The target was the Activator of Hsp90 ATPase homologue 1/2-like C-terminal domain-containing protein from Pelagovum pacificum.

Target sequence: MQKGNDDRCREPCRLRIMSDLLTDTVTAERHLAATPARVFAAYSDPTERATWGAPSDGEAYIVEAEDFREGGTEIVRCGPAENPQVTVETFYHAIRQDALIVLTEVIRHDGTLLACNLTTIELSGTPDGTQIKIIAQVTSFVGASMIRNTENGHNGSLDSLAEYLDG

Starting minibinder: MPITSEEFVNLPPEELEALAREQMPSPEDAREFLLEIFRSAPSKDMKYEVMFQIQNLLYLARSEDFPDGKEEYVEMFQDVLDEVARELQ

The two are predicted to dock like this:
Amino acid sequence: MQKGNDDRCREPCRLRIMSDLLTDTVTAERHLAATPARVFAAYSDPTERATWGAPSDGEAYIVEAEDFREGGTEIVRCGPAENPQVTVETFYHAIRQDALIVLTEVIRHDGTLLACNLTTIELSGTPDGTQIKIIAQVTSFVGASMIRNTENGHNGSLDSLAEYLDG
Amino acid sequence: MPITSEEFVNLPPEELEALAREQMPSPEDAREFLLEIFRSAPSKDMKYEVMFQIQNLLYLARSEDFPDGKEEYVEMFQDVLDEVARELQ
Repeated sequence: MQKGNDDRCREPCRLRIMSDLLTDTVTAERHLAATPARVFAAYSDPTERATWGAPSDGEAYIVEAEDFREGGTEIVRCGPAENPQVTVETFYHAIRQDALIVLTEVIRHDGTLLACNLTTIELSGTPDGTQIKIIAQVTSFVGASMIRNTENGHNGSLDSLAEYLDG
Repeated sequence: MPITSEEFVNLPPEELEALAREQMPSPEDAREFLLEIFRSAPSKDMKYEVMFQIQNLLYLARSEDFPDGKEEYVEMFQDVLDEVARELQ
């Protein structure tokens, strides 16, 4: 039997997870008064996403290098309008017309890795429109506030999408 | 300073909103309070956690439940976020 004096293996791992790495799953849902095809087009058209994805309060949302297809990628730069230093690199893994988008995201600030997410966007037709559900499994490298920020970000994006589709 | 960086970043949304009402009675007070928390954070990782908690405050300020004067608070929180992002470079 090996000497069990390796404190890293025998101590609780509480310190390893307290300040550096945390994972959680967040969800956001909304009923939209638009057809699944109309909602899907708002995601698949980069001009539309740049319009409704941009917060009106001085924040940038710049869609670059976009390729909306299975196996495609995109880069979004976002943050303060003068110097948007957050980048979101997306890989599209599954896309089902008018129904489903499955993607991963790598989020960086000025090169520093902040989070990696697996995100599923599900559209379900209803008599009066579409139920949209966003499920994101988040790995945060900067603690729990990033996970809450991701949930808030998805809810805020659905608010913006709803306003965009009404206008 | 009545709250540490670690305490601040661990506040759930209800307590974060209550703290804002108590410690941020004006946009100028909010700026000073948040910058002190950010600058007192002991590590770069904690500074990122503070930055994202400030972004969570911005989300709360945009909600229908935030108190009067929300446009001024939203503008000030965005200015703070711009400043702390520059300091993190």

All structures and binding effects were computed, not measured.

The first round made the binder replacement p.Leu58Asp, at a fourth-helix position with no steady target contact. What it produced was far weaker predicted binding. No reliable pose emerged, possibly because the new carboxylate repelled the target's nearby Glu59.

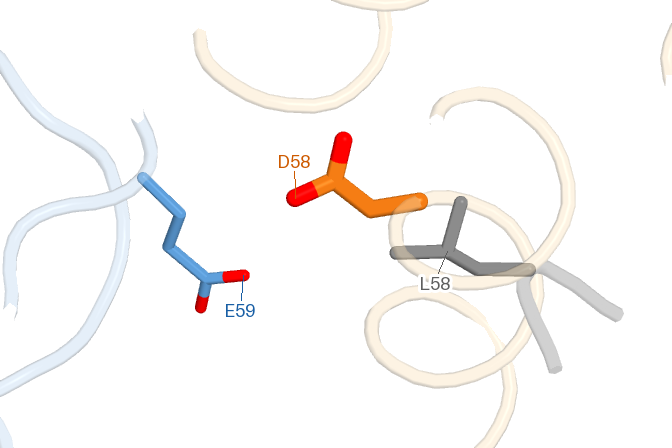
The p.Leu58Asp replacement near target Glu59, with the old side chain gray, the new one orange and target residues blue. These views use one predicted model apiece and draw its polar contacts as dashes; the text follows the consensus of the predictions, so the two can differ.

Next came p.Val9Gln and p.Phe52Tyr. Val9 had grazed target Ser145 and Arg148, while Phe52 lay against target Leu114, Val142, Ser145, Met146 and Asn149. As a result of the pair, predicted affinity decreased sharply. The complex could not be modelled with confidence; a hydroxyl may have suited that partly hydrophobic patch poorly, though neither change was isolated.

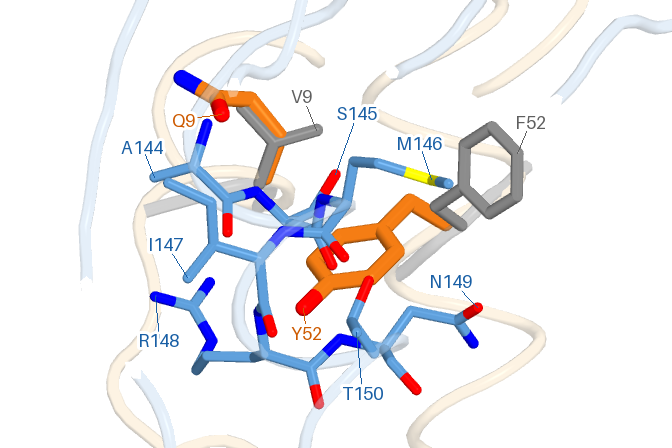
Overlay of p.Phe52Tyr and p.Val9Gln on the earlier pose, near target Ser145, Met146, Arg148 and Asn149.

Round three combined p.Asp45Glu and p.Tyr48Asn. Asp45 had sat near the like-charged target Asp20, and Tyr48 had hydrogen-bonded to target His109 within a patch including Thr112, Leu114 and Val142. With both in place, modelled binding fell steeply. No dependable pose remained. Glutamate kept the unfavorable charge, and asparagine probably offered too little nonpolar surface.

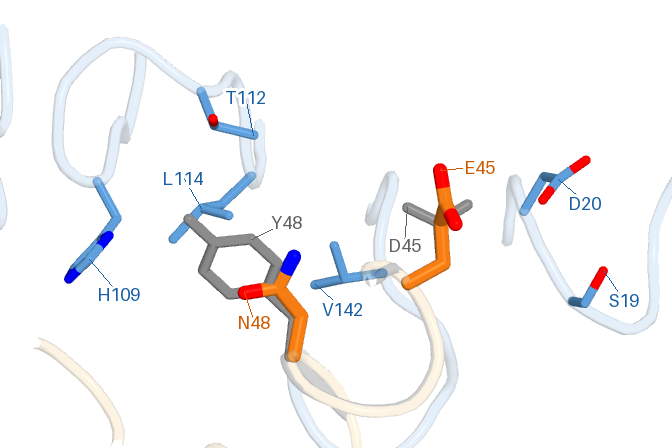
Overlay of p.Tyr48Asn and p.Asp45Glu on the earlier pose, near target Asp20, His109, Leu114 and Val142.

The replacement p.Asn56Ser altered a fourth-helix residue that had hydrogen-bonded to the target's Ser145 backbone, Asn149 and Asn152, and rested against its Arg148. It produced weaker predicted binding. Serine only brushed target Arg148 and Asn152, apparently too short to sustain the amide's network.

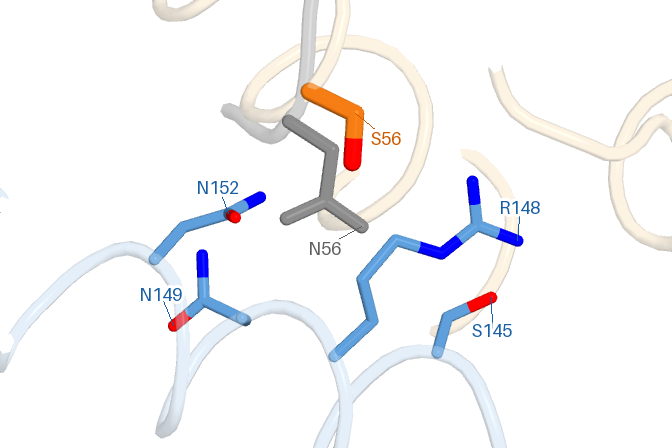
The p.Asn56Ser replacement beside target Ser145, Arg148, Asn149 and Asn152.

Round five paired p.Asn56Thr, within the same network, with p.Asp82Leu, where the fifth helix had met target Pro80. Predicted affinity decreased greatly as a result. The pose was uncertain; threonine likely shared serine's limited reach, but the leucine may also have contributed.

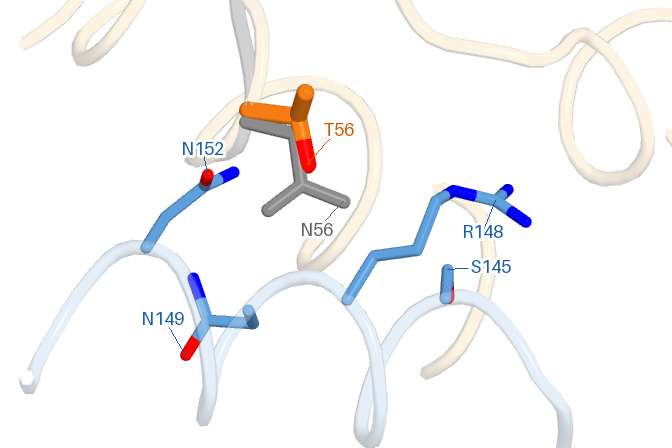
Overlay of p.Asn56Thr on the earlier pose, beside target Ser145, Arg148, Asn149 and Asn152.

Then came p.Leu11Ile, p.Glu49Arg and p.Ala85Asn. Leu11 had made a backbone hydrogen bond to target Arg148; Glu49 had made one to target Ser145 while touching Val142 and Gly143; Ala85 had skimmed target Gln85 and His109. With these in place, computed binding stayed about level, and the starting design remained the reference, the best so far. Arg49 kept glutamate's contacts, suggesting that charge mattered little there. Ile11 lost its hold, while Asn85 met target Pro80 and hydrogen-bonded to His109.

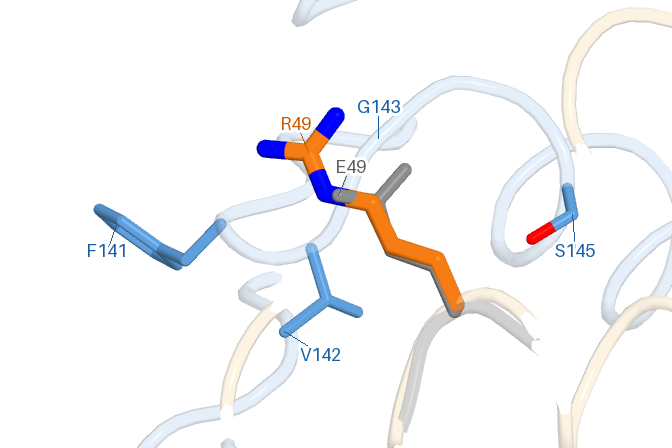
The p.Glu49Arg replacement near target Val142, Gly143 and Ser145, with the old binder laid onto the new pose.

Round seven tried p.Gln55Tyr, where glutamine had only just reached target Asn149. What it produced was tighter predicted binding, and the variant became the reference. The ring lightly touched target Glu59, Gly79, Pro80 and Asn149, perhaps filling spare room. Binder Pro42 and Ser43 also gained contacts with target Leu15 and Ile17, respectively, so the benefit may have been partly indirect.

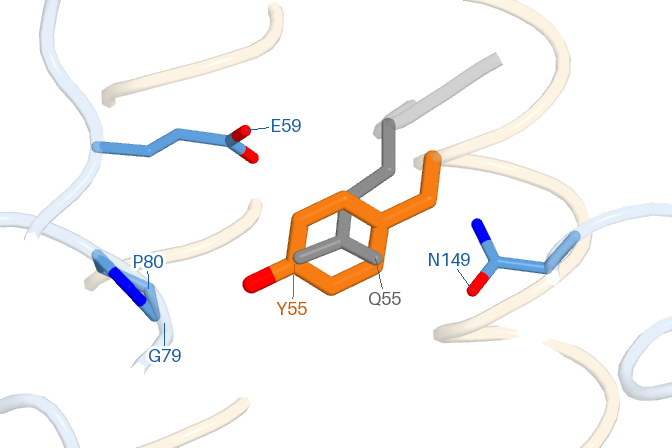
The p.Gln55Tyr replacement among target Glu59, Gly79, Pro80 and Asn149.

The following round applied p.Phe52Leu and p.Tyr55Trp to the ring beside target Leu114 and Met146 and the ring near target Pro80. As a result, predicted affinity decreased. Leu52 reached target Val142 but lost Leu114, Trp55 lost target Gly79 and Pro80, and the contacts of binder Pro42 and Ser43 disappeared. Either residue may have fitted less well.

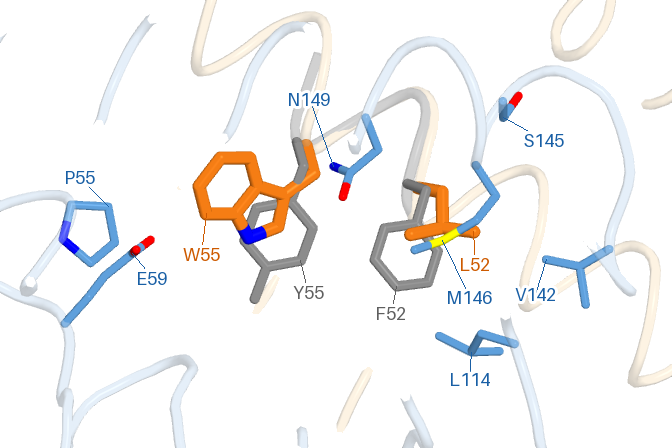
The p.Phe52Leu and p.Tyr55Trp replacements near target Glu59, Leu114, Val142, Met146 and Asn149.

Round nine joined p.Asn56Ile, p.Tyr59Phe and p.Arg86Asp. Asn56 had held its polar network, Tyr59 had leaned on target Asn152, and Arg86 had grazed target Gln85. With all three in place, modelled binding fell far below the reference. No credible pose resulted. Isoleucine's side chain cannot hydrogen-bond, a plausible cause, although its effect was not separated from the others.

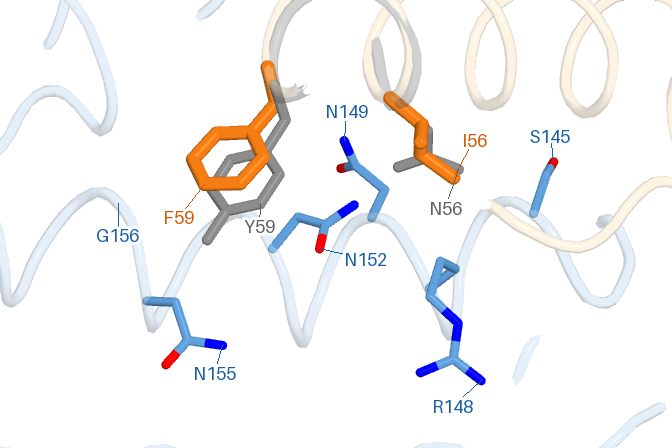
Overlay of p.Asn56Ile and p.Tyr59Phe on the earlier pose, near target Ser145, Asn149 and Asn152.

On its own, p.Asn56Asp changed the amide bonded to target Ser145, Asn149 and Asn152 into a carboxylate. It produced much weaker predicted binding. The pose was unresolved. Aspartate matches asparagine in size but cannot donate side-chain hydrogen bonds, suggesting that the target's backbone carbonyls needed a donor.

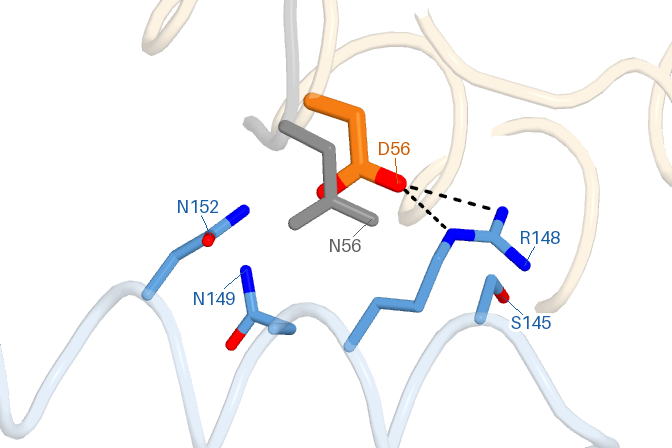
The p.Asn56Asp replacement beside target Ser145, Arg148, Asn149 and Asn152.

Round eleven made p.Val9Lys, p.Tyr48Phe and p.Leu88Tyr. Val9 had brushed target Arg16 and Ser145, Tyr48 had hydrogen-bonded to target His109, and Leu88 had skimmed target His109 and Asp110. Predicted affinity decreased heavily as a result. Without a trustworthy pose, the cause stayed open: the missing hydroxyl, crowding near target His109 and a positive charge near target Arg16 were all candidates.

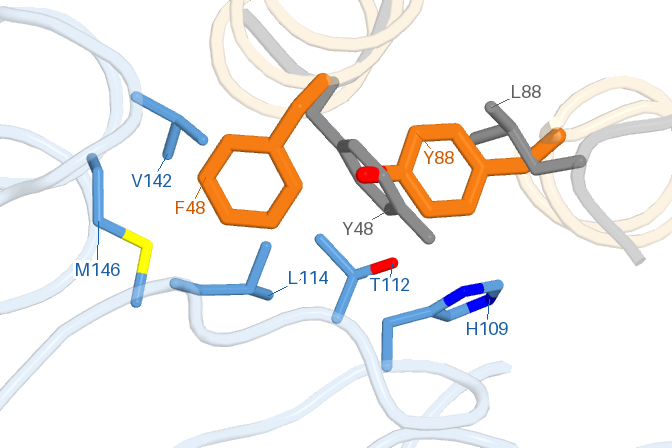
Overlay of p.Tyr48Phe and p.Leu88Tyr on the earlier pose, near target His109, Thr112, Leu114 and Val142.

Next, p.Glu49Trp replaced a residue that, in the current reference, formed a salt bridge with target Arg16 and a hydrogen bond with Ser19, besides its contacts at target Val142, Gly143 and Ser145. With it in place, computed binding fell sharply. No convincing pose was found. Since arginine had been tolerated earlier, the rigid bulk of the indole seemed a likelier cause than the lost charge.

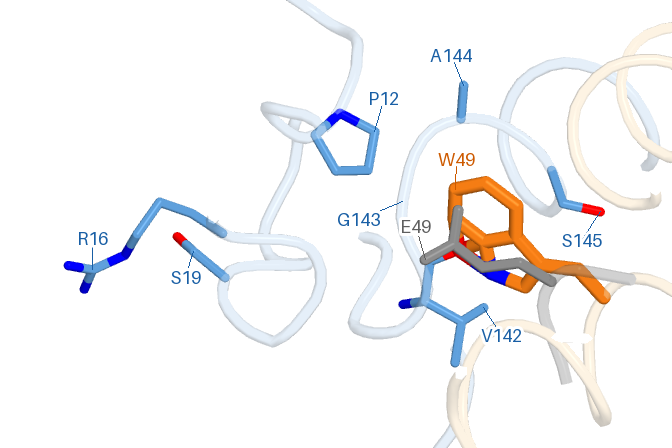
The p.Glu49Trp replacement near target Arg16, Ser19, Val142, Gly143 and Ser145.

Round thirteen combined p.Tyr48Leu and p.Met76Val. Tyr48 had engaged target His109, Thr112, Leu114 and Val142, whereas Met76, in the fifth helix, had no regular target contact. What the pair produced was far tighter predicted binding, and both entered the reference. Leu48 touched only target His109, and Val76 stayed clear of the target, so their own contacts did not explain the gain. The fifth helix may have settled better, as binder Ala85, Leu88 and Gln89 gained contacts with target Gln85, His109 and Asn83, respectively.

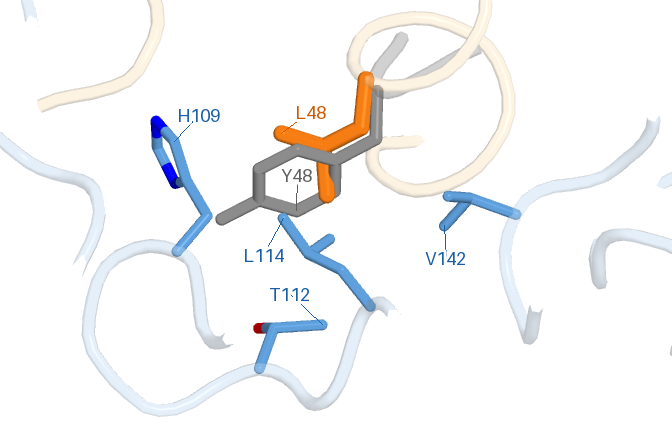
The p.Tyr48Leu replacement near target His109, Thr112, Leu114 and Val142.

Then came p.Phe52Ile, p.Gln53Asn and p.Arg62Asn. Phe52 had occupied its patch by target Leu114 and Met146, Gln53 had rested on target Ser145, and Arg62 had hydrogen-bonded to target Ser56. As a result of the three, predicted affinity decreased. Ile52 kept the ring's partners and added target Val142, and Asn53 hydrogen-bonded to target Ser145, but Asn62 lost contact. That loss, with lost backbone hydrogen bonds from binder Glu49 and Ala85, may have outweighed the additions.

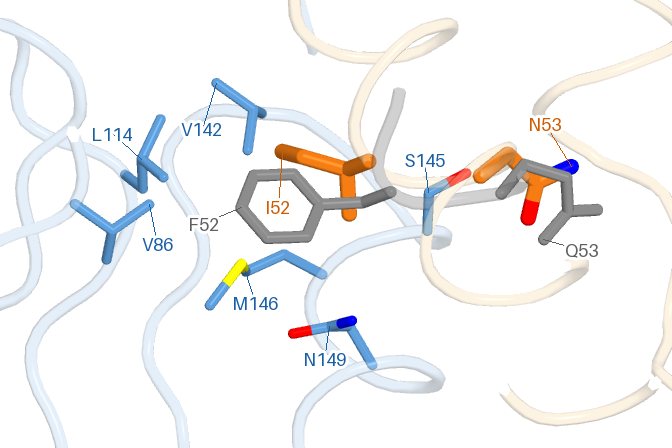
The p.Phe52Ile and p.Gln53Asn replacements near target Leu114, Val142, Ser145, Met146 and Asn149.

Round fifteen introduced p.Leu58Lys, p.Ser63Lys and p.Asp82Ala. Neither Leu58 nor Ser63 had steadily touched the target, and Asp82 had grazed target Pro80. With these in place, modelled binding rose, and all three were carried forward. Lys58 hydrogen-bonded to target Ser56, Lys63 formed a salt bridge with target Asp159, and Ala82 lightly touched target Pro80 and Glu82. Binder Gln78 also engaged target Gly58 and Glu59. A more positive binder probably suited this acidic surface, consistent with the result for p.Leu58Asp, though no single change could be credited.

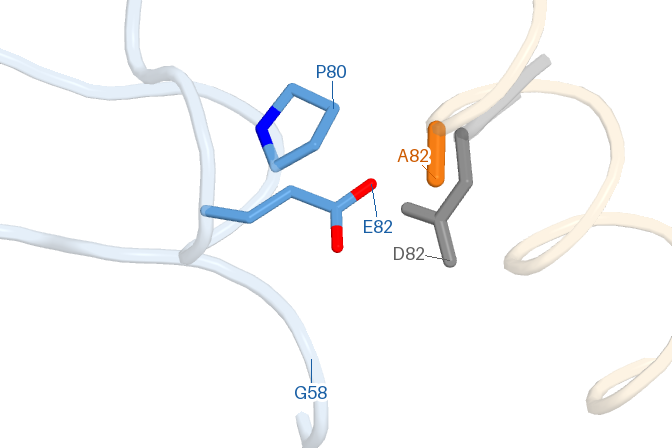
The p.Asp82Ala replacement near target Gly58, Pro80 and Glu82.

Round sixteen tried p.Asp45Thr and p.Ala85Ser. Asp45 had brushed target Thr112 and Val142, while Ala85 had touched target Pro80 and made backbone hydrogen bonds to Asn83 and Gln85. They produced essentially unaltered predicted binding and were not kept. Thr45 settled against target Asp20 and Val142, while Ser85 retained target Pro80 but lost those bonds, so gains and losses may have cancelled.

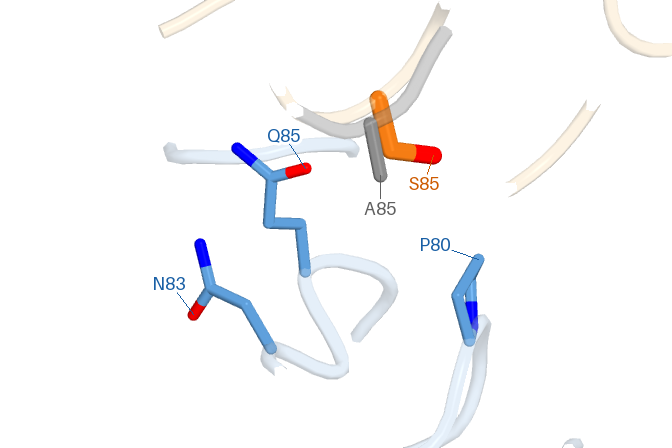
The p.Ala85Ser replacement near target Pro80, Asn83 and Gln85.

The best design was that of round fifteen, carrying p.Tyr48Leu, p.Gln55Tyr, p.Leu58Lys, p.Ser63Lys, p.Met76Val and p.Asp82Ala. It had a confidently modelled interface and was predicted to bind far better than the start.

Final minibinder: MPITSEEFVNLPPEELEALAREQMPSPEDAREFLLEIFRSAPSKDMKLEVMFQIYNLKYLARKEDFPDGKEEYVEVFQDVLAEVARELQ

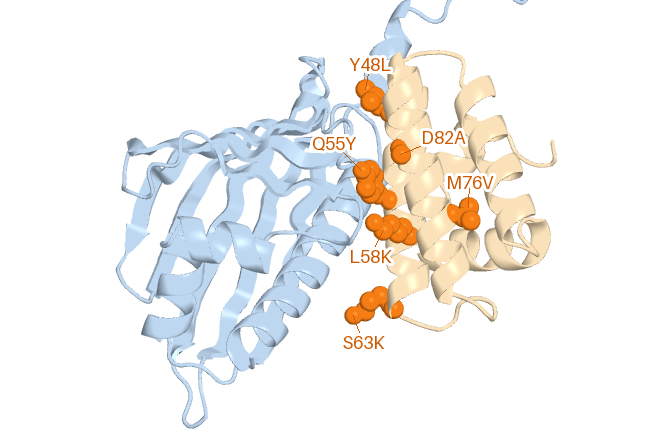
The whole final complex, with the target pale blue, the binder pale orange and the side chains that differ from the start as orange spheres.

The predictions favored an interface carried by the binder's fourth helix, with support from the fifth. The clearest preference was for the Asn56 amide, bonded to target Ser145, Asn149 and Asn152; every variant lacking it fared worse. Phe52 against target Leu114 and Met146 was also worth keeping, although its alternatives were only tried in combination. Tyrosine at binder position 55 suited the surface by target Glu59, and Leu48, beside target His109, was favored together with Val76. Lysines at binder positions 58 and 63 with alanine at 82 were favored as a set along the target's acidic surface, while binder positions 45 and 85 appeared tolerant of modest changes. The predictions argued against aspartate at binder position 56 or 58, serine at 56 and tryptophan at 49.